# Fitting a nanobody to an Actinoplanes FHA domain

How does a binder cover exposed leucines while accommodating the arginine, glutamine and hydroxyl groups around them? That is the problem posed by this patch of strands and loops on an FHA domain-containing protein from Actinoplanes.

Target sequence: MPTLTAPPAVATPVTGQWTATIAADRAYFEENAIEGVTFPAEAPERTVTLPAPQVRIGRRSTSKGTDPEIDLADSDPGVSHSHALLTLSVDGVWLVSDLGSTNGTYLNAEQQPLGAGQTRQLKGGDQVHVGAWTTITLHAP

Starting nanobody: QVQLQESGGGLVQAGGSLRLSCAASGNPSVIDNAGWYRQAPGKEREFVAAILLRGETIYADSVKGRFTISRDNAKNTVYLQMNSLKPEDTAVYYCASLADGYWGQGTQVTVSS

This is the structural model for those sequences.
Amino acid sequence: MPTLTAPPAVATPVTGQWTATIAADRAYFEENAIEGVTFPAEAPERTVTLPAPQVRIGRRSTSKGTDPEIDLADSDPGVSHSHALLTLSVDGVWLVSDLGSTNGTYLNAEQQPLGAGQTRQLKGGDQVHVGAWTTITLHAP
Amino acid sequence: QVQLQESGGGLVQAGGSLRLSCAASGNPSVIDNAGWYRQAPGKEREFVAAILLRGETIYADSVKGRFTISRDNAKNTVYLQMNSLKPEDTAVYYCASLADGYWGQGTQVTVSS
Repeated sequence: MPTLTAPPAVATPVTGQWTATIAADRAYFEENAIEGVTFPAEAPERTVTLPAPQVRIGRRSTSKGTDPEIDLADSDPGVSHSHALLTLSVDGVWLVSDLGSTNGTYLNAEQQPLGAGQTRQLKGGDQVHVGAWTTITLHAP
Repeated sequence: QVQLQESGGGLVQAGGSLRLSCAASGNPSVIDNAGWYRQAPGKEREFVAAILLRGETIYADSVKGRFTISRDNAKNTVYLQMNSLKPEDTAVYYCASLADGYWGQGTQVTVSS
């Protein structure tokens, strides 16, 4: 079996490269009120580089064939396997769309989830809320 | 300018099949991440299926096993094969480019009982 290469972490700075911070968000959790889940006592924050031209947000599953770049399988049971998609448009703008998630995808302080098929442009500082408590904060370069 | 045009809708009896097509024009990457959505009268639009850049397919639970999304990059076209249709599949079906936010005008699918 050939050795699987670890994801390349070539940190060469490029113009327009975005990052995202992934954290448990108590305010979102309390407003979202998913039955049967309790906000985690410890939920480490992490920051990842957004690989172009797309980033899947969801939970990995070998049986379902999902392997999202932002994988929340071990951290948020309210996230769907194929929850949301971030895409980099030809104009250099990151967009977010929902992929039929069970619990919806919310932007910033909006109380209604993204509409089905609604694609929203993201700016630095925008927050994408998924699952029971996860907030993904976008950082422009 | 990007345009998406759906076709293949119509009236069909429950248990029947239809194949929808979404022809894209303009930017060659328009269908790199493409989806189908539907809206029934009096209901909110809902996700049906998506096909992503590397070929991954995603389906709403209500259609899984009955619908198949596919893409022909040479024809710049996305398809939705709909089998075992049910009256609750009645809706206007829309094709969308997820990478760029473009939508088609929709095609009506009506499934009679």

All structures and outcomes here are computed predictions, untested by experiment. Residues are numbered sequentially along each chain, not by an antibody scheme. Each round modifies the working design, the best so far.

## The CDR2 and CDR3 loops

Problem: How does G55->D affect the starting nanobody?

Solution: It is predicted to outperform the start, and it enters the working design. Neither residue at this CDR2 position holds a lasting target contact, but binder L53 now packs against target Q54. The benefit may be indirect, through the loop's shape.

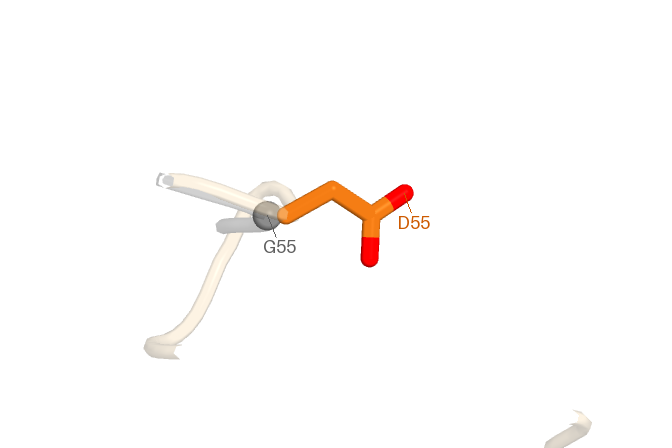
G55->D, with the old residue gray and the new orange; target residues, blue in close-ups, are too distant to appear. Throughout, dashed lines are the polar contacts of just the one model drawn; the text goes by what most predictions agree on, which may be fewer bonds.

Problem: Which direction does binding move with L52->M?

Solution: Sharply downward, by prediction. In CDR2, L52 rests against target R56 and L85, whereas the methionine variant has no reliable placement. A longer, more flexible chain may fit this spot poorly despite being hydrophobic.

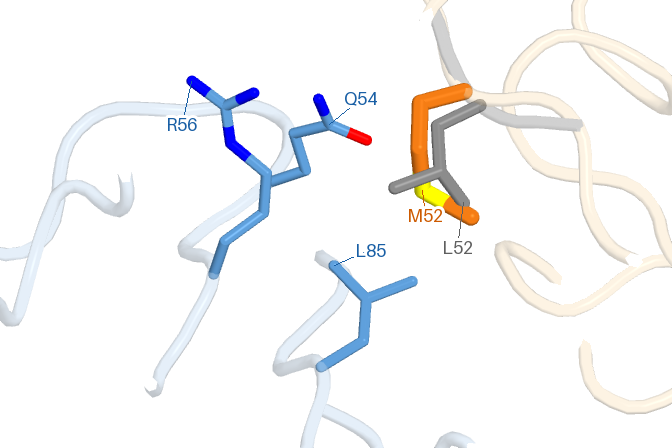
L52->M beside target Q54, R56 and L85.

Problem: Suppose I introduce A99->I. What happens to binding?

Solution: Predicted binding decreases. A99 in CDR3 only grazes target T87, S89 and L95, and with isoleucine the bound arrangement becomes uncertain. There may be little room for a branched chain.

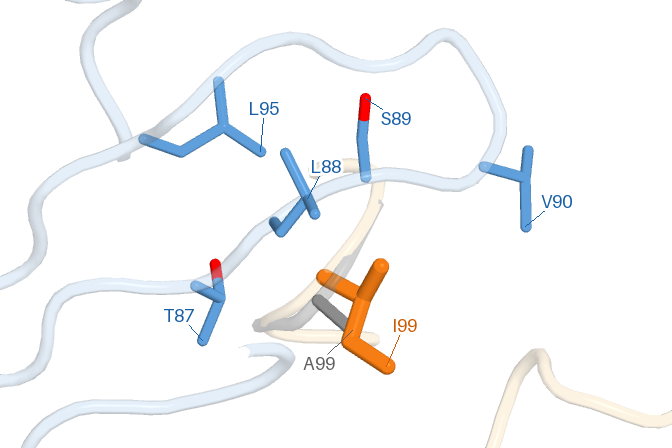
A99->I near target T87, S89 and L95.

Problem: If I combine L52->F, L98->V and D100->N, does binding go down?

Solution: Yes, it is predicted to drop steeply. Binder L52 and L98 both lie against target L85, L98 makes a backbone hydrogen bond to target T87, and binder D100 skims target S89, V90 and L95. The variant cannot be placed dependably, and no single replacement can be blamed.

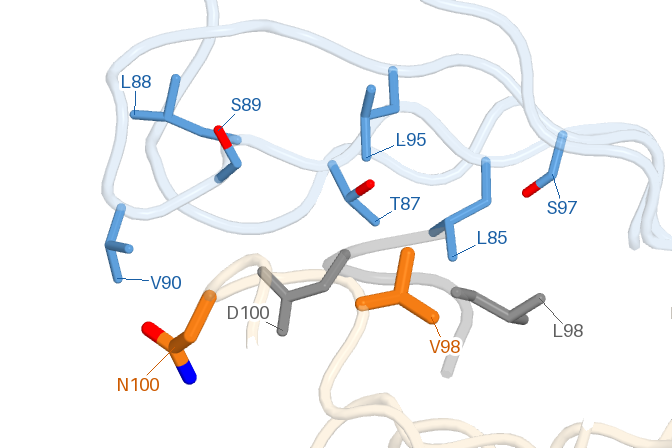
L98->V and D100->N near target L85, T87, S89, V90 and L95.

Problem: How does a variant with L98->V, A99->I and G101->S compare with the working design?

Solution: It is predicted to fall far short. These replacements alter CDR3 where it meets target L85 and T87 and brushes T119, and no convincing complex emerges. A99->I is unfavorable alone, and the other two may add to the cost.

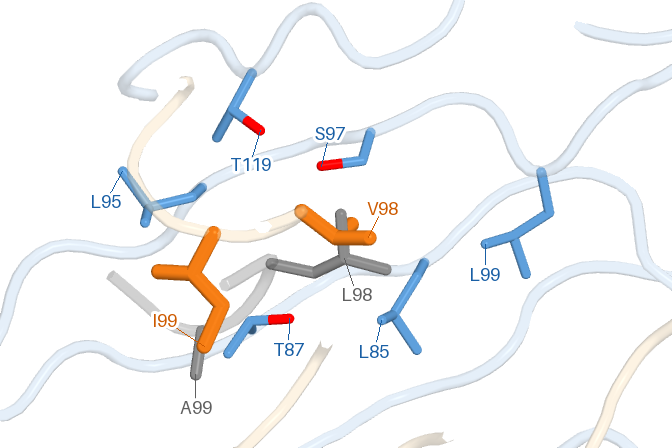
L98->V and A99->I near target L85, T87, L95 and T119.

## The side chains of CDR2

Problem: Which way does binding move with I58->Y?

Solution: Far downward in the model. Binder I58 packs against target S82 and L99, while tyrosine leaves the docking unresolved. Its ring may be too bulky for that space.

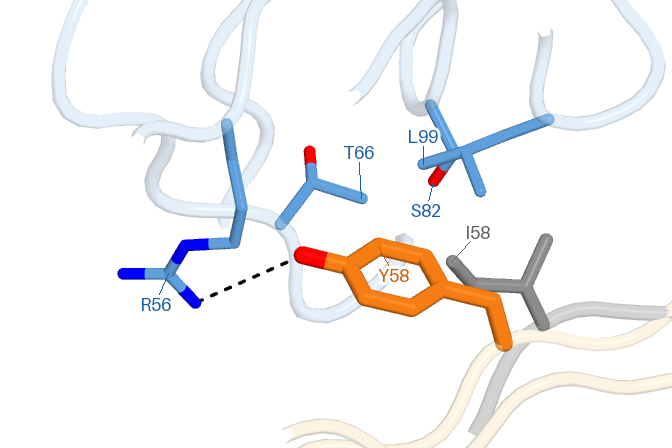
I58->Y among target R56, T66, S82 and L99.

Problem: What happens to binding if I introduce L52->N?

Solution: Predicted binding decreases greatly, and no trustworthy complex remains. A polar amide is presumably a poor substitute for leucine against target L85 and the hydrocarbon stem of target R56.

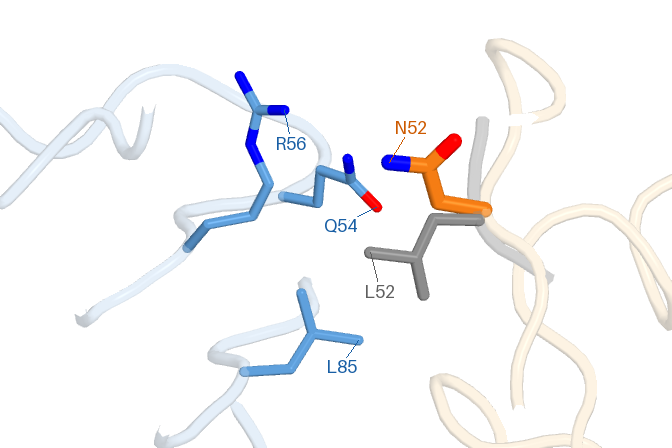
L52->N laid onto the earlier design's pose, with target Q54, R56 and L85.

Problem: So if I introduce L53->W, does binding go down?

Solution: Yes, the expected drop is large. Binder L53 lies against target P53 and Q54, but the tryptophan variant finds no clear seat. The broad indole may be unable to follow that surface.

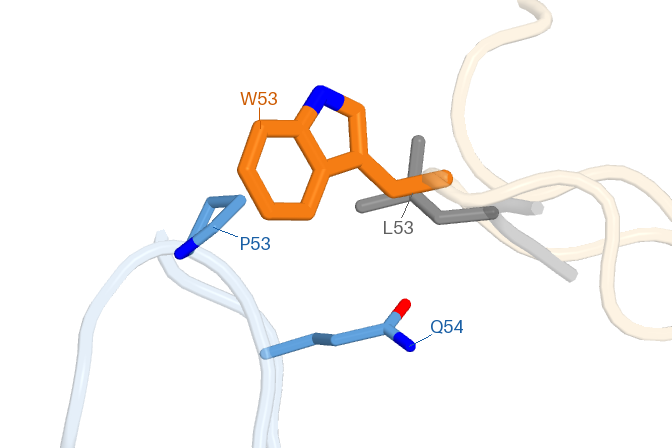
L53->W beside target P53 and Q54.

Problem: How does I58->F compare with the working design?

Solution: It is expected to do much worse. Isoleucine's packing against target S82 and L99 again gives way to an uncertain complex. Phenylalanine lacks tyrosine's hydroxyl, so the ring itself is the likely difficulty.

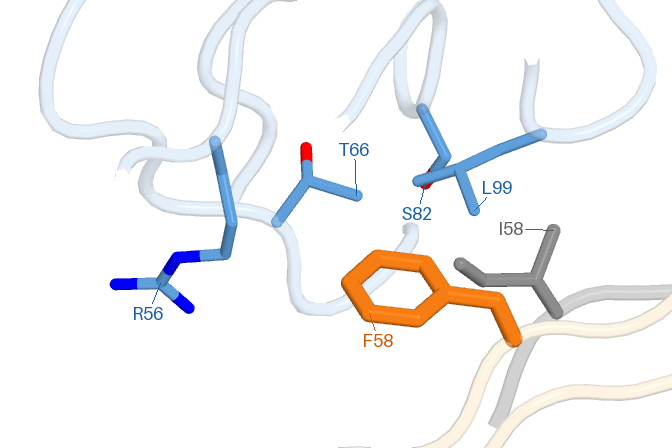
I58->F among target R56, T66, S82 and L99.

Problem: Which direction does binding move with L52->I?

Solution: Upward, by prediction, and the replacement is kept. Isoleucine retains the packing against target R56 and L85 and also reaches Q54. Given the methionine and asparagine rounds, this spot seems to suit a compact, branched hydrocarbon.

Contacts shift elsewhere too. Binder R45 picks up target A116, while binder N33 loses its hydrogen bond to target Q54, and binder I58 and L98 lose packing against target L99 and L85, respectively.

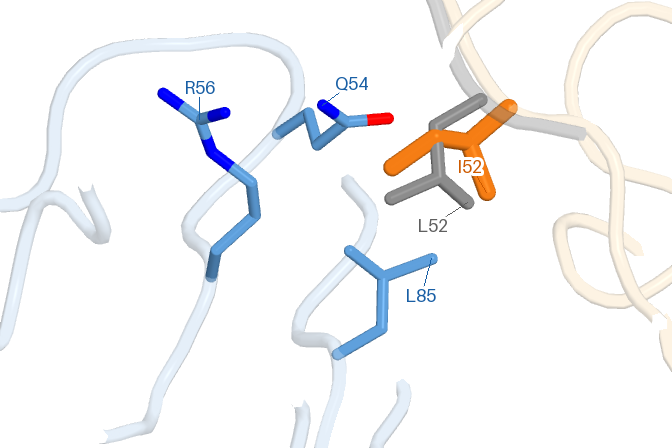
L52->I beside target Q54, R56 and L85.

Problem: Suppose I introduce L53->D. What happens to binding?

Solution: Modelled binding falls sharply. Binder L53 now has a backbone hydrogen bond to target Q54 as well as its packing against P53 and Q54. Aspartate yields no dependable arrangement, perhaps because it puts a charge where nonpolar surface is needed.

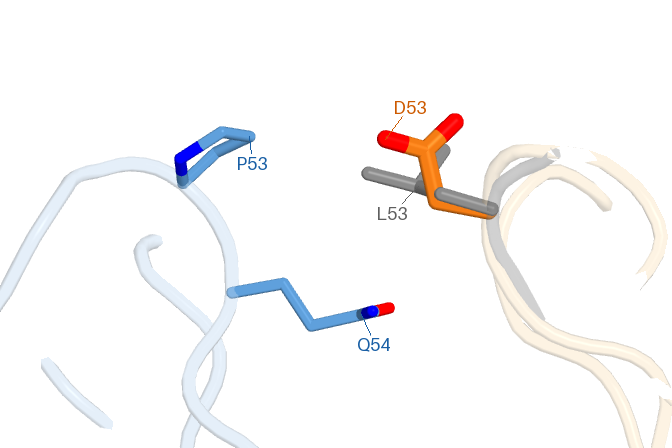
L53->D laid onto the earlier design's pose, with target P53 and Q54.

Problem: If I introduce E56->W, does binding go down?

Solution: Yes, it drops heavily in the model. Binder E56 forms a salt bridge with target R56, and with tryptophan the nanobody's position becomes doubtful. Both the lost charge and the added bulk may matter.

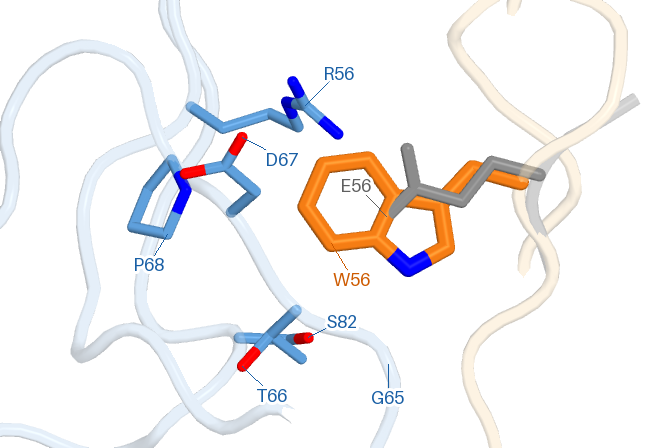
E56->W laid onto the earlier design's pose, near target R56, T66, D67 and S82.

## Around the target's strands

Problem: How does A99->D compare with the working design?

Solution: It is predicted to underperform, so alanine stays in this round. Both residues lightly brush target T87, S89 and L95, and binder N33 gains packing against target T87. These contacts do not explain the decline.

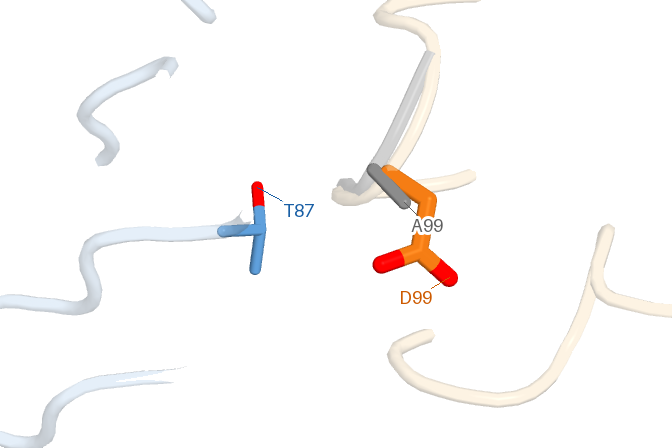
A99->D beside target T87.

Problem: Which way does binding move with L53->Q?

Solution: Steeply downward, by prediction. Leucine's contacts with target P53 and Q54 give way to no well-defined complex. With aromatic, charged and neutral polar replacements all faring badly, a medium-sized aliphatic chain appears to suit this position.

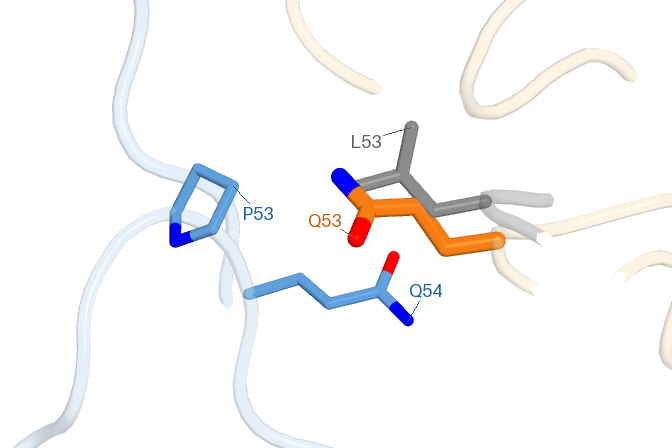
L53->Q beside target P53 and Q54.

Problem: What happens to binding if I introduce A34->V?

Solution: Predicted binding increases, and valine joins the working design. This CDR1 position makes no persistent target contact before or after, but binder L98 regains its packing against target L85. Valine may help support the binding loops from within the nanobody.

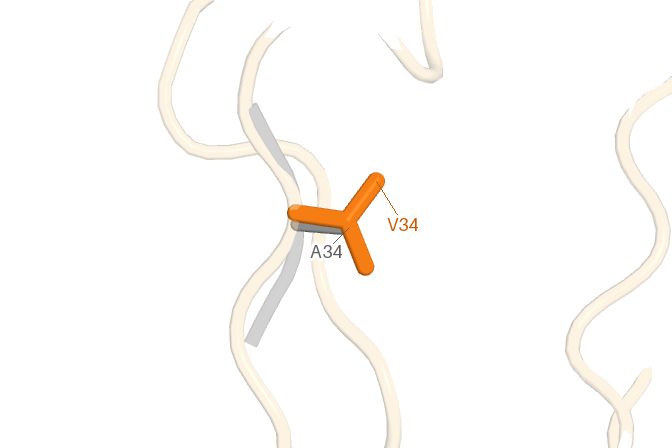
A34->V, with no target residue near enough to draw.

Problem: If I combine S29->R, R54->P and A99->D, does binding go down?

Solution: No, it is expected to go up, and all three are carried forward. In CDR1, arginine loses serine's faint contact with target V90. Binder R54 sits near the like charge of target R56, which the neutral proline merely grazes. Binder D99 keeps alanine's light contacts.

Elsewhere, binder N33 and E56 gain hydrogen bonds to target Q54 and S82, respectively, and binder I52 trades target Q54 for L99. Binder L53 leaves target P53, and binder W103 loses its hydrogen bond to the backbone of target G117. Relief of charge repulsion is a plausible cause of the gain, especially as A99->D alone is unfavorable on an earlier design, but no variant isolates R54->P.

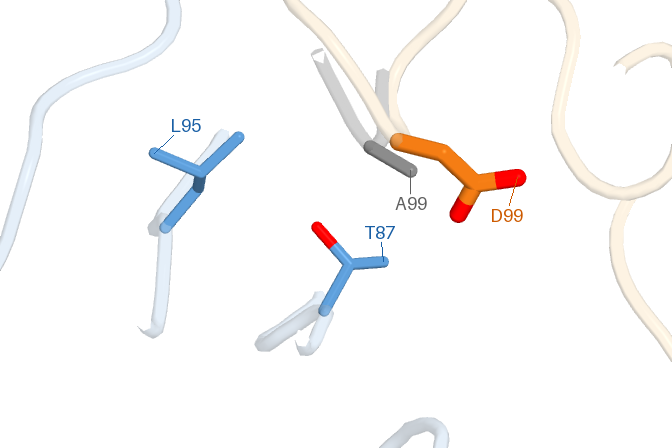
A99->D beside target T87 and L95.

Problem: How does E56->N compare with the working design?

Solution: It is expected to underperform, and glutamate stays. Glutamate's salt bridge to target R56 and hydrogen bond to target S82 shrink, with asparagine, to a glancing contact with R56. Together with the tryptophan round, this suggests that the negative charge matters.

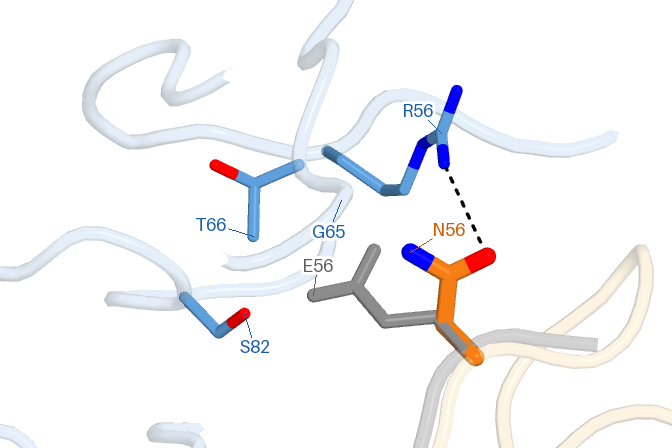
E56->N near target R56, G65, T66 and S82.

## The whole interface

The best design overall carries S29->R, A34->V, L52->I, R54->P, G55->D and A99->D. It is predicted to bind far better than the starting nanobody, and its interface is modelled with confidence.

Final sequence: QVQLQESGGGLVQAGGSLRLSCAASGNPRVIDNVGWYRQAPGKEREFVAAIILPDETIYADSVKGRFTISRDNAKNTVYLQMNSLKPEDTAVYYCASLDDGYWGQGTQVTVSS

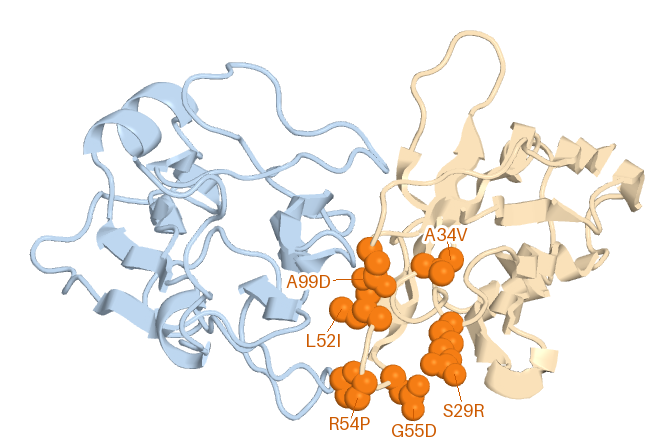
The final complex, with the target pale blue, the binder pale orange and the side chains that differ from the start as orange spheres.

The predictions favor a binder that covers the target's leucines with closely fitted hydrophobic side chains and pairs the polar groups around them. In CDR2, that means isoleucine at 52 against target R56, L85 and L99, leucine at 53 along target Q54, isoleucine at 58 against target S82, and glutamate at 56 to engage target R56 and S82.

Binder N33 and L98 also cover target L85, with hydrogen bonds to target Q54 and T87, respectively. Framework aromatics, never varied here, complete the surface: F47 meets target L99 and G100, while binder Y37 and W103 meet the target loop around G117. Away from direct contact, the predictions favor binder V34 and D55.

They disfavor aromatic rings at binder position 58, methionine or asparagine at 52, bulky or polar residues at 53, isoleucine at 99 and loss of the carboxylate at 56. More tentatively, they favor keeping positive charge away from target R56.